Variants of a nanobody designed against a GIY-YIG domain-containing protein

The starting design was a nanobody (VHH) modelled with all three CDR loops against a GIY-YIG domain-containing protein from Bacteria candidate phyla. The structures and binding outcomes described here were all computed, with no affinity measurements behind them.

Target sequence, possibly one domain of the protein: MYNIYVLISLSDFRLYIGISEDVDKRLNQHNSGYVLATKNRRPFKLLYYECYSELSDAKRREKYLKGGKGHNELKIQIQDALIKNNYKFI

Starting nanobody: EVQLVESGGGLVQPGGSLTLSCAASGFTLGTYFSAWYRQAPGKKRELVAGVLADGIKHYMDSVKGRFTISRDNAKNSVYLQMNSLRAEDTAVYYCAAISLRLYGNEYWGQGTLVTVSS

This is the structural model for those sequences.
């Protein structure tokens, strides 16, 4: 199973979107400093994930959510989680 | 009942030191991201320092090298040693315990005032 996961940085309150087969393990990798792209934005909290059986479907979803339209739809979809966690619009 | 209780705030001169303490009751602090936030008048609350469940520590850039966070799991407490204090460190400091997983709690203390006066 391939998971699209959404993290919020507790340092800058912006999102990070990625793919993993094990979201809890991947979250620990981010927070332990093993991921170069997120090392300077630690720590992260997990807000949301969704599962796919096929990697190609998960990758298509990730690309969509990282684009402007998909990103805006995500903000509506998980708006209460974002509000609770002080998400910043920039 | 779940509580976080801060202590150790006060008035200090620039260059001085303070130690903030936060005692948790009703839950195990060490399973959470144990953190100190601060809020100055007219400013947004900001993360000062935190320690993850696995012991990894994080600091905001402006306090790095001056502040040290520590957690004592046996005393269910987290501490912030603040050295070389500056006027810009003046704020209400809050202890927080934050779950980083999807289905987790978030607990906050009442705050303790730190004033650095020239």
């Amino acid at each position: 199973m391939y998971n699209i996961y959404v993290l919020i940085s507790l340092s800058d309150f912006r999102l990070y979107i990625g793919i993993s087969e094990d979201v809890d393990k991947r979250l620990n990798q981010h927070n332990s400093g093993y991921v170069l792209a997120t090392k300077n934005r630690r720590p992260f909290k997990l807000l949301y994930y969704e599962c796919y059986s096929e990697l190609s479907d998960a990758k298509r979803r990730e690309k969509y959510l990282k684009g402007g339209k998909g990103h805006n739809e995500l903000k509506i979809q998980i708006q209460d989680a974002l509000i609770k966690n002080n998400y910043k619009f920039i | 009942e779940v509580q976080l209780v801060e202590s150790g705030g006060g008035l200090v001169q620039p260059g001085g030191s303070l130690t903030l303490s936060c005692a948790a009751s009703g839950f195990t602090l060490g399973t959470y991201f144990s953190a100190w936030y601060r809020q100055a008048p007219g400013k947004k609350r900001e993360l000062v320092a935190g320690v993850l469940a696995d012991g990894i520590k994080h600091y905001m850039d402006s306090v790095k090298g001056r502040f040290t966070i520590s957690r004592d799991n046996a005393k269910n407490s987290v501490y912030l040693q603040m050295n070389s204090l500056r006027a810009e460190d003046t704020a209400v400091y809050y202890c927080a315990a934050i779950s980083l997983r999807l289905y987790g709690n978030e607990y906050w203390g009442q705050g303790t005032l730190v004033t650095v006066s020239s």

Numbering is sequential along each chain and follows no antibody scheme. The binder's CDR3 lay along a target strand, with Leu100 and Leu102 covering target Phe44 to Leu47 and Tyr49, while binder Arg101 formed a salt bridge with target Asp24. Phe33 in CDR1 rested on the target loop residues Leu10 and Pro43. In CDR2, Leu52 and Ile56 met target Asn31 and Ser32 on a helix, and His58 lay against target Arg42 and Pro43. Each round began from the best design so far, called the template.

Round 1 changed phenylalanine 33 to isoleucine, removing the ring that touched target Leu10 and Pro43. Predicted binding was greatly reduced. Ile33 reached only the proline, suggesting that a shorter side chain, branched near the backbone, fitted this patch poorly.

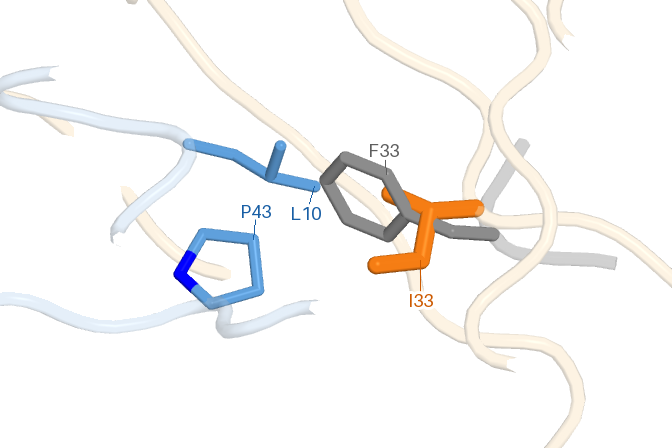
Phenylalanine 33 to isoleucine beside target Leu10 and Pro43, with the old side chain gray, the new one orange and target residues blue. Only one of the repeated predictions is pictured each time, with dashes for its possible hydrogen bonds; the text follows the consensus of the predictions, so the two can differ.

Round 2 changed glutamate 106 to asparagine in CDR3, where the glutamate had only grazed target Lys45. The modelled interaction got stronger, and the variant became the template. Asn106 hydrogen-bonded to target Asn85, probably helped by an amide's ability to donate as well as accept hydrogen bonds. In the binder framework, Tyr37 gained a hydrogen bond to the target Leu10 backbone and contact with target Phe13, and Leu47 met target Ser11. Binder Leu52 left target Asn31.

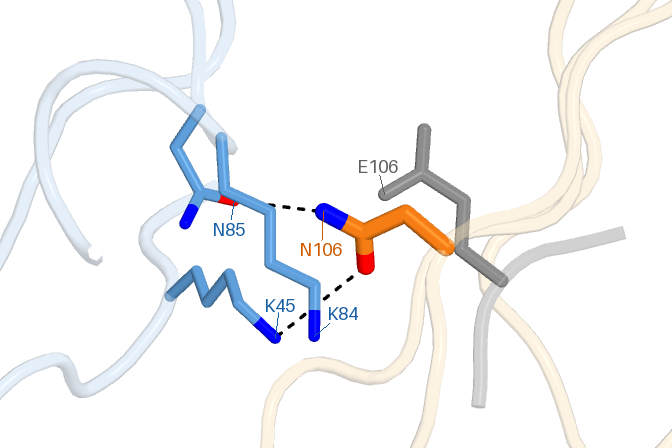
Glutamate 106 to asparagine, with target Lys45, Lys84 and Asn85.

Round 3 combined leucine 100 to tryptophan, asparagine 105 to glutamate and asparagine 106 to aspartate. The leucine had touched target Lys45 and paired its backbone with target Leu46, while the asparagines had respectively brushed target Lys84 and bonded to target Asn85. Predicted binding fell sharply. The nanobody could not be placed reliably, so there were no contacts to show whether bulk or added negative charge was responsible.

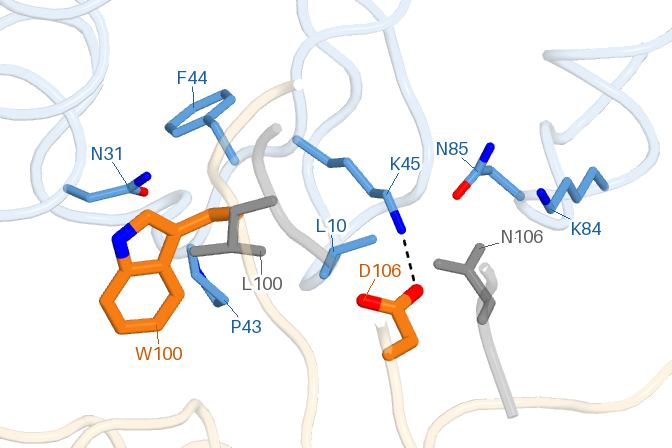
Leucine 100 to tryptophan and asparagine 106 to aspartate, with target Phe44, Lys45, Lys84 and Asn85.

Round 4 changed phenylalanine 33 to leucine, at the patch formed by target Leu10 and Pro43. Predicted binding was essentially unchanged, and the template kept phenylalanine. Leu33 touched only the proline. The framework contacts from round 2 disappeared, while binder Leu47 and Leu52 met target Pro43 and Asn31. Since leucine and isoleucine both lost target Leu10, isoleucine's penalty more likely came from its branching.

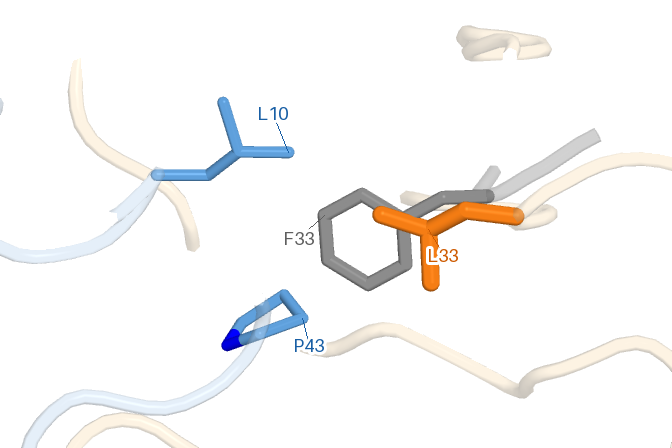
Phenylalanine 33 to leucine, with target Leu10 and Pro43.

Round 5 changed leucine 100 to isoleucine, arginine 101 to lysine and leucine 102 to threonine, in the stretch covering target Lys45, Leu46, Leu47 and Tyr49. The modelled interaction stayed about as strong, and the template was retained. Side-chain packing on target Lys45 and Tyr49 was lost, but the binder backbone still hydrogen-bonded to target Lys45 and Leu46, which may explain the tolerance.

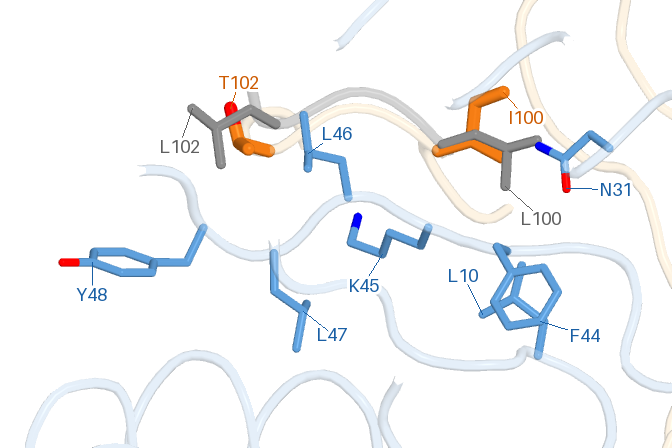
Leucine 100 to isoleucine and leucine 102 to threonine, along target Phe44 to Tyr48.

Round 6 changed histidine 58 to phenylalanine, where CDR2 lay against target Arg42 and Pro43. Predicted binding improved, and the replacement was carried forward. Phe58 had the same partners, so the gain may reflect a less polar ring better suited to proline and the aliphatic part of arginine.

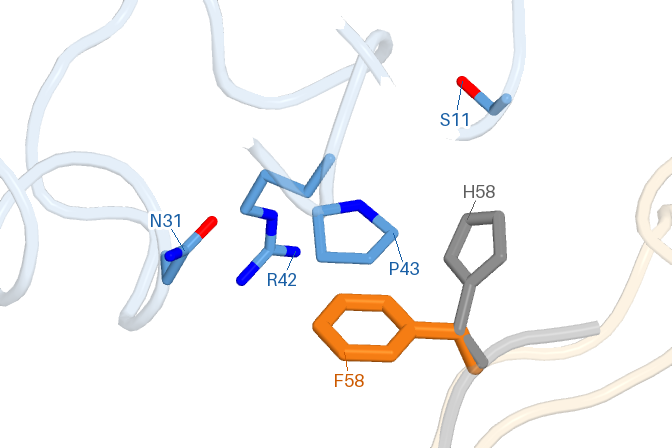
Histidine 58 to phenylalanine, with target Arg42 and Pro43.

Round 7 changed tyrosine 103 to glycine, removing a CDR3 side chain with no lasting target contact. The modelled interaction strengthened, and Gly103 joined the template. The glycine only skimmed target Lys84, but the backbone hydrogen bond to target Lys45 passed from binder Arg101 to Gly104. Glycine's flexibility perhaps let the loop settle more comfortably.

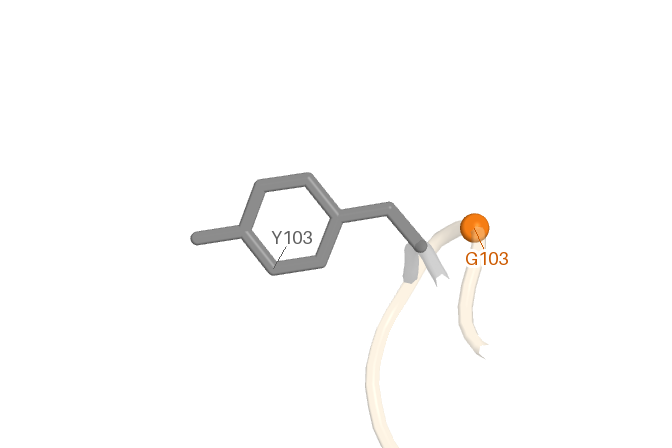
Tyrosine 103 to glycine, with no target residue near enough to draw.

Round 8 changed serine 99 to lysine, glycine 104 to tryptophan and asparagine 106 to histidine. All three had hydrogen-bonded to target Lys45, the latter two also to target Lys84, and the asparagine to target Asn85. Predicted binding was much reduced. Lys99 kept its backbone bond, Trp104 merely leaned on target Lys84, and His106 bonded only to target Asn85. The thinner hydrogen-bond network is a plausible cause, though no single replacement can be blamed.

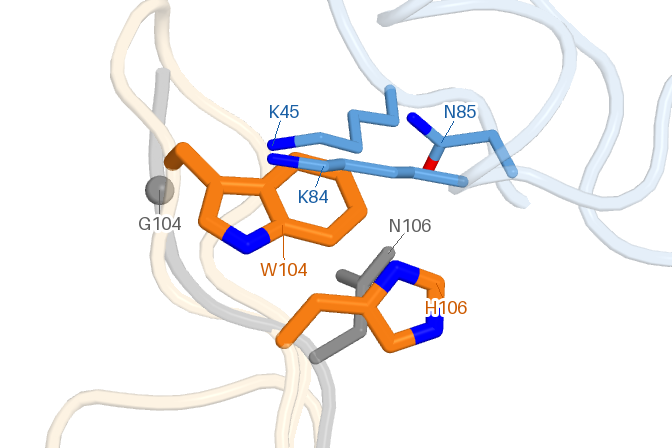
Asparagine 106 to histidine and glycine 104 to tryptophan, with target Lys45, Lys84 and Asn85.

Round 9 changed phenylalanine 58 to tyrosine, asparagine 105 to tyrosine and asparagine 106 to glutamate. The ring had covered target Arg42 and Pro43. Binder Asn105 had brushed target Lys45 and Lys84, and Asn106 had bonded to both and to target Asn85. The modelled interaction became far weaker. Tyr58 kept its partners, Tyr105 found none, and Glu106 made only a salt bridge with target Lys45. That bridge and a restored one to target Asp24 apparently could not offset losing the amide's bonds and the framework contacts from round 2.

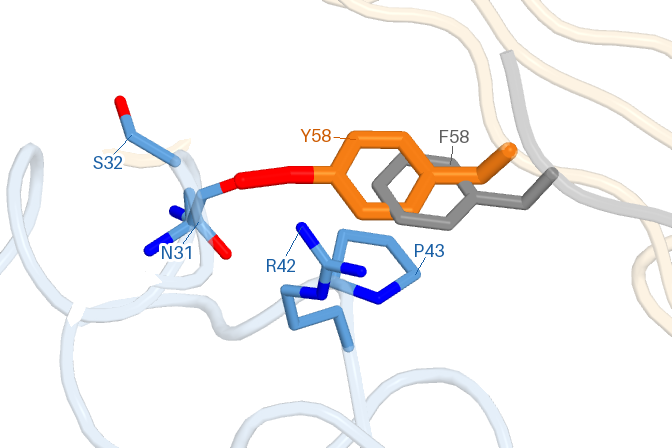
Phenylalanine 58 to tyrosine, with target Asn31, Ser32, Arg42 and Pro43.

Round 10 changed phenylalanine 33 to valine, over target Leu10 and Pro43. A large drop in predicted binding followed. Val33 scarcely reached the proline, and binder Leu52 lost its contact there. Valine branches at the beta carbon as isoleucine does, supporting the idea that this shape suited the site poorly.

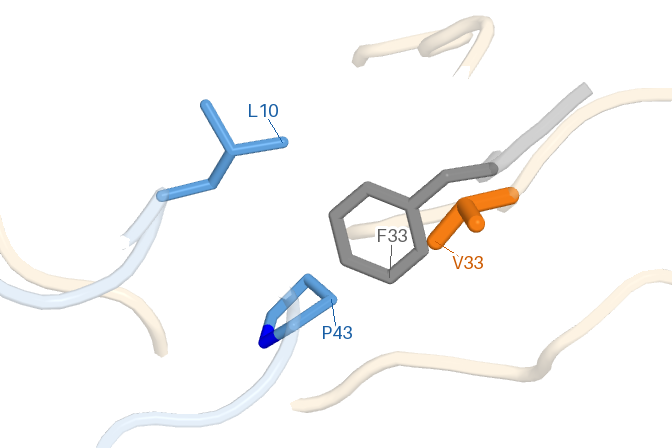
Phenylalanine 33 to valine, with target Leu10 and Pro43.

Round 11 changed leucine 100 to aspartate, at the residue resting on target Lys45 and backbone-paired with target Leu46. Predicted binding was reduced. Asp100 held neither contact, although binder Gly103 and Asn105 gained hydrogen bonds to target Lys84. A carboxylate may be costly to shield from water on this partly nonpolar surface.

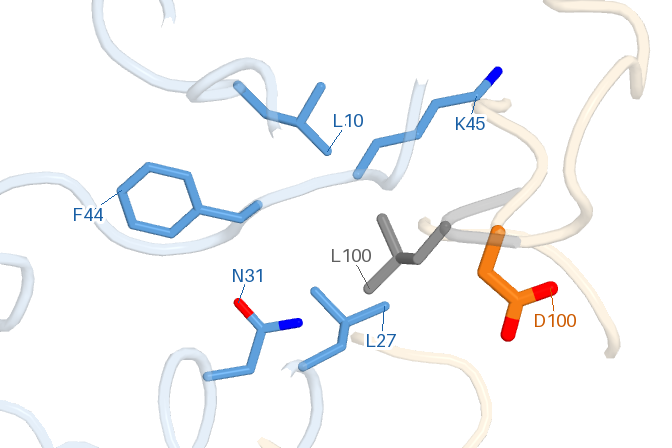
Leucine 100 to aspartate, with target Leu27, Phe44 and Lys45.

Round 12 changed leucine 100 to valine, leucine 102 to threonine and glycine 104 to glutamate. The leucines had covered target Lys45 to Leu47 and Tyr49, and the glycine backbone had bonded to target Lys45 and Lys84. The modelled interaction weakened. Val100 and Glu104 both lost target Lys45, and Thr102 lost target Tyr49, though the salt bridge to target Asp24 returned. Similar packing losses were tolerated in round 5, which casts suspicion on Glu104 without isolating it.

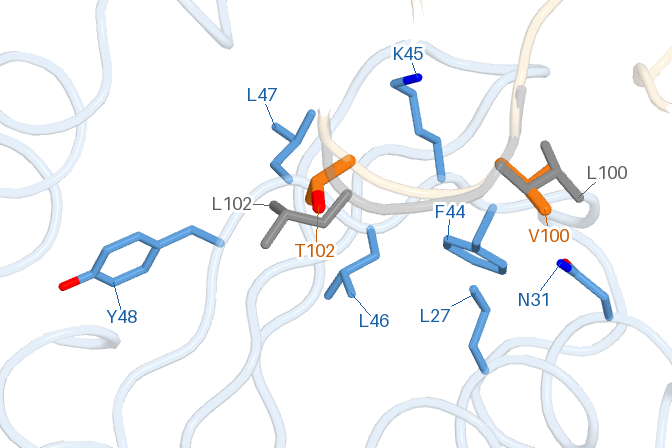
Leucine 100 to valine and leucine 102 to threonine, along target Phe44 to Tyr48.

Round 13 changed leucine 100 to glutamine, again at the contact with target Lys45 and Leu46. Predicted binding held about level, and the template kept leucine. Like aspartate, Gln100 had no stable partner, and the same bonds to target Lys84 appeared. Binder Leu52 also regained target Asn31, while Gly104 released target Lys45. Aspartate's penalty therefore seems more likely to reflect charge than lost contacts alone.

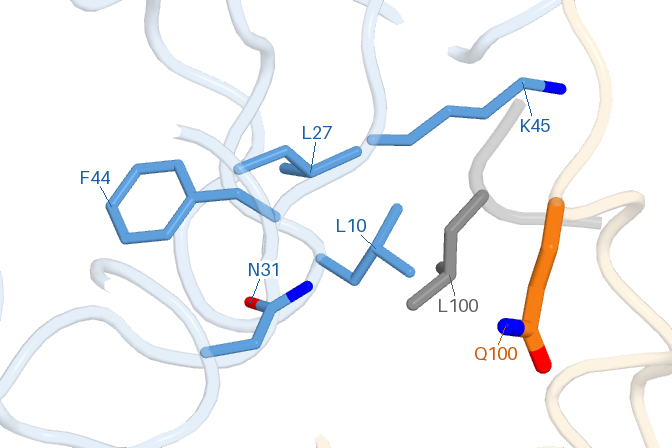
Leucine 100 to glutamine, with target Leu27, Phe44 and Lys45.

Round 14 changed aspartate 54 to asparagine, serine 99 to glycine and leucine 100 to valine. The aspartate, in CDR2, had lacked a consistent partner, the serine backbone had bonded to target Lys45, and the leucine had touched target Lys45 and Leu46. Predicted binding improved, and all three entered the template. Both backbone bonds survived, Val100 shifted its packing to target Leu27, Asn54 grazed target Ser32, and binder Leu52 met target Asn31. A closer fit to the target helix may have helped, but the credit belongs to the set.

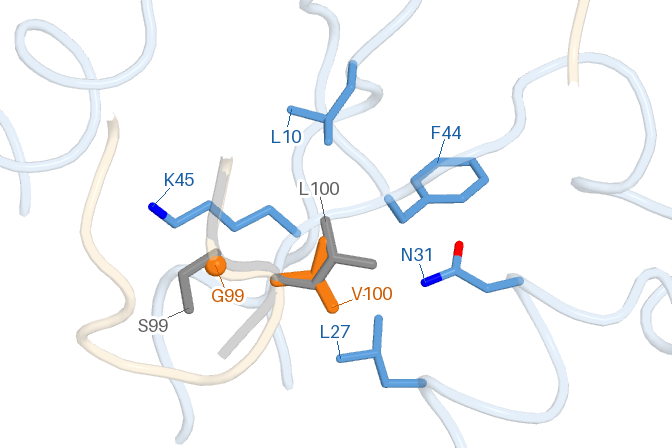
Leucine 100 to valine and serine 99 to glycine, with target Leu27, Asn31 and Lys45.

Round 15 changed glycine 99 to aspartate, where the backbone bonded to target Lys45. The modelled interaction was about the same, and glycine stayed. Asp99 preserved the bond, presumably because it required no particular side chain. Binder Val100 added contacts with target Phe44 and Lys45, to no evident benefit.

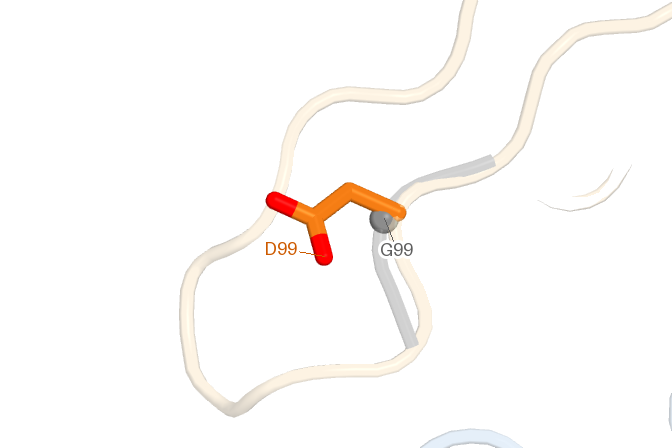
Glycine 99 to aspartate, with no target residue near enough to draw.

Round 16 changed valine 100 to leucine, at the contact with target Leu27 and Leu46. This left predicted binding much as it was, and valine stayed. Leu100 kept the backbone pairing and traded target Leu27 for Lys45. The two side chains seemed interchangeable, making valine alone an unlikely source of the gain in round 14.

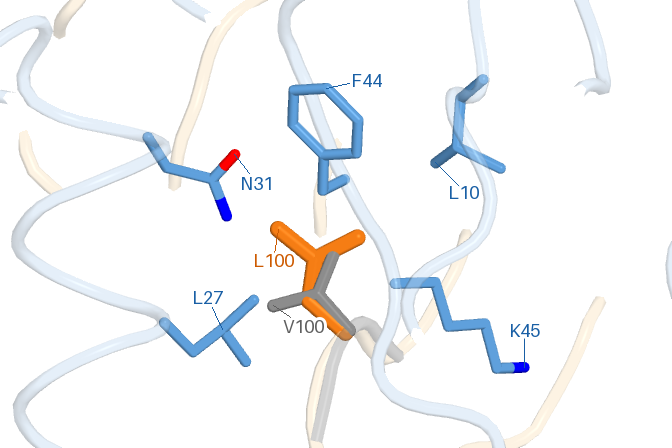
Valine 100 to leucine, with target Leu27, Phe44 and Lys45.

Round 17 changed valine 100 to tryptophan, leucine 102 to phenylalanine and asparagine 106 to glutamine. The first two had touched target Leu27, Leu46, Leu47 and Tyr49, and the asparagine had bonded to target Lys45, Lys84 and Asn85. The modelled interaction got much weaker. The aromatics kept the old contacts and Trp100 added target Lys45, but Gln106 lost its bond to that lysine and binder Leu52 left target Asn31. Crowding is possible, though these small contact changes hardly explain so large a drop.

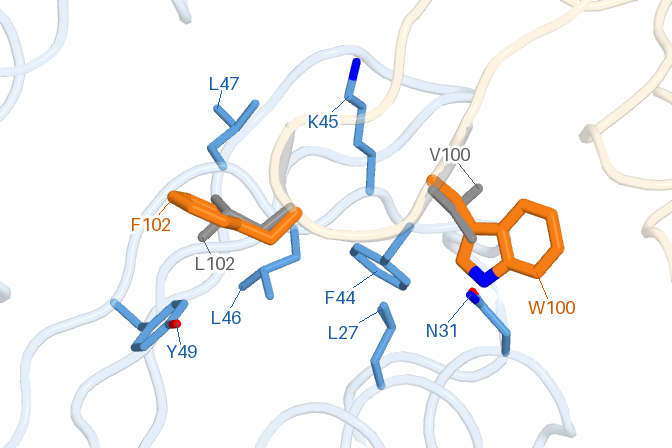
Valine 100 to tryptophan and leucine 102 to phenylalanine, with target Leu27, Lys45, Leu47 and Tyr49.

Round 18 changed phenylalanine 58 to tyrosine, arginine 101 to threonine and leucine 102 to valine. The ring had covered target Arg42 and Pro43, the arginine had skimmed target Asp24, Leu27, Lys45 and Leu46, and the leucine had spanned target Leu46, Leu47 and Tyr49. Predicted binding declined. Tyr58 kept only the proline, Thr101 made just glancing contacts, and Val102 touched only target Leu46, adding a backbone bond there. Reduced packing at two sites probably contributed.

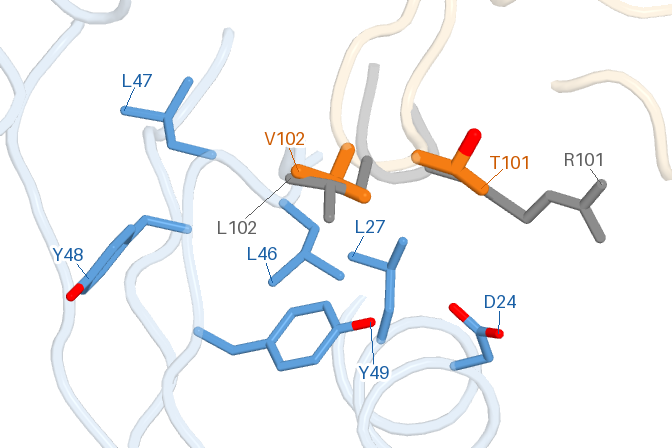
Leucine 102 to valine and arginine 101 to threonine, with target Asp24, Leu46, Leu47 and Tyr49.

Round 19 changed isoleucine 56 to glutamine, valine 100 to threonine and glycine 104 to aspartate. These had touched target Ser32, Leu27 and Lys45 respectively, with the valine also backbone-paired to target Leu46. The modelled interaction was weaker. Gln56 exchanged its packing for a hydrogen bond to the target Asn31 backbone, Thr100 left target Leu27, and binder Leu52 left target Asn31. The CDR3 backbone bonds persisted, so lost nonpolar contact with the helix is a possible cause.

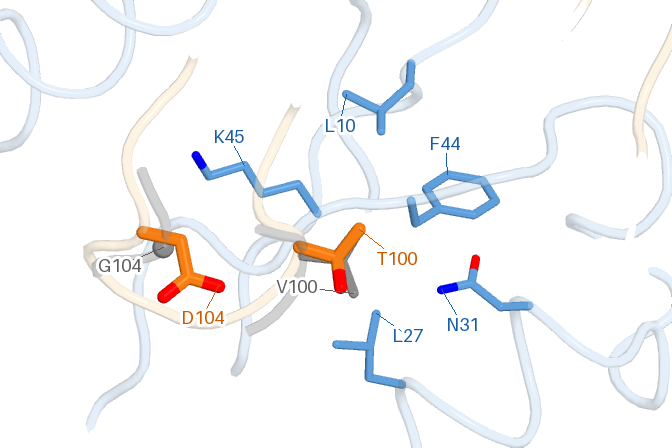
Valine 100 to threonine and glycine 104 to aspartate, with target Leu27, Asn31 and Lys45.

The best design overall was the template from round 14, carrying Asn54, Phe58, Gly99, Val100, Gly103 and Asn106. Its predicted binding was greatly improved over the start, and its interface was modelled with confidence.

Final nanobody: EVQLVESGGGLVQPGGSLTLSCAASGFTLGTYFSAWYRQAPGKKRELVAGVLANGIKFYMDSVKGRFTISRDNAKNSVYLQMNSLRAEDTAVYYCAAIGVRLGGNNYWGQGTLVTVSS

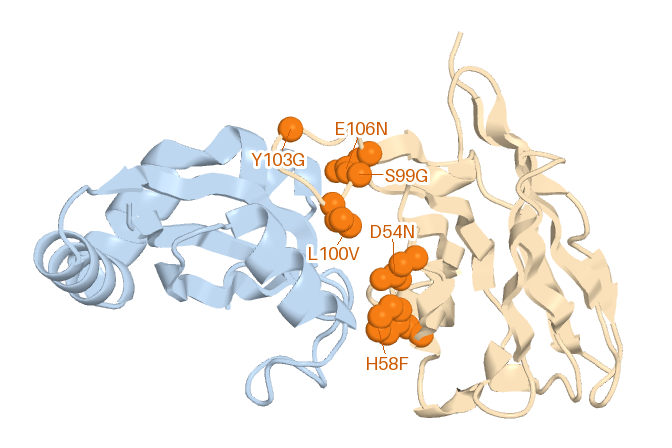
The final complex, with the target pale blue, the binder pale orange and side chains that differ from the start as orange spheres.

Against this target, the predictions favor a CDR3 whose backbone hydrogen-bonds to target Lys45 and Leu46, with asparagine at binder position 106 linking target Lys45, Lys84 and Asn85. Within that loop they favor valine or leucine at 100, although glutamine was tolerated, along with leucine at 102 and glycine at 103 and probably 104. Around target Pro43, they favor phenylalanine at binder position 58 and phenylalanine or leucine at 33, with nonpolar residues at 52 and 56 covering the nearby helix. The clearest things to avoid in the binder are beta-branched residues at 33, aspartate at 100 and glutamate at 106. Aromatics at 100, 102 or 104, acids at 104 and tyrosine at 58 also accompanied weaker predicted binding, but were only tried alongside other replacements.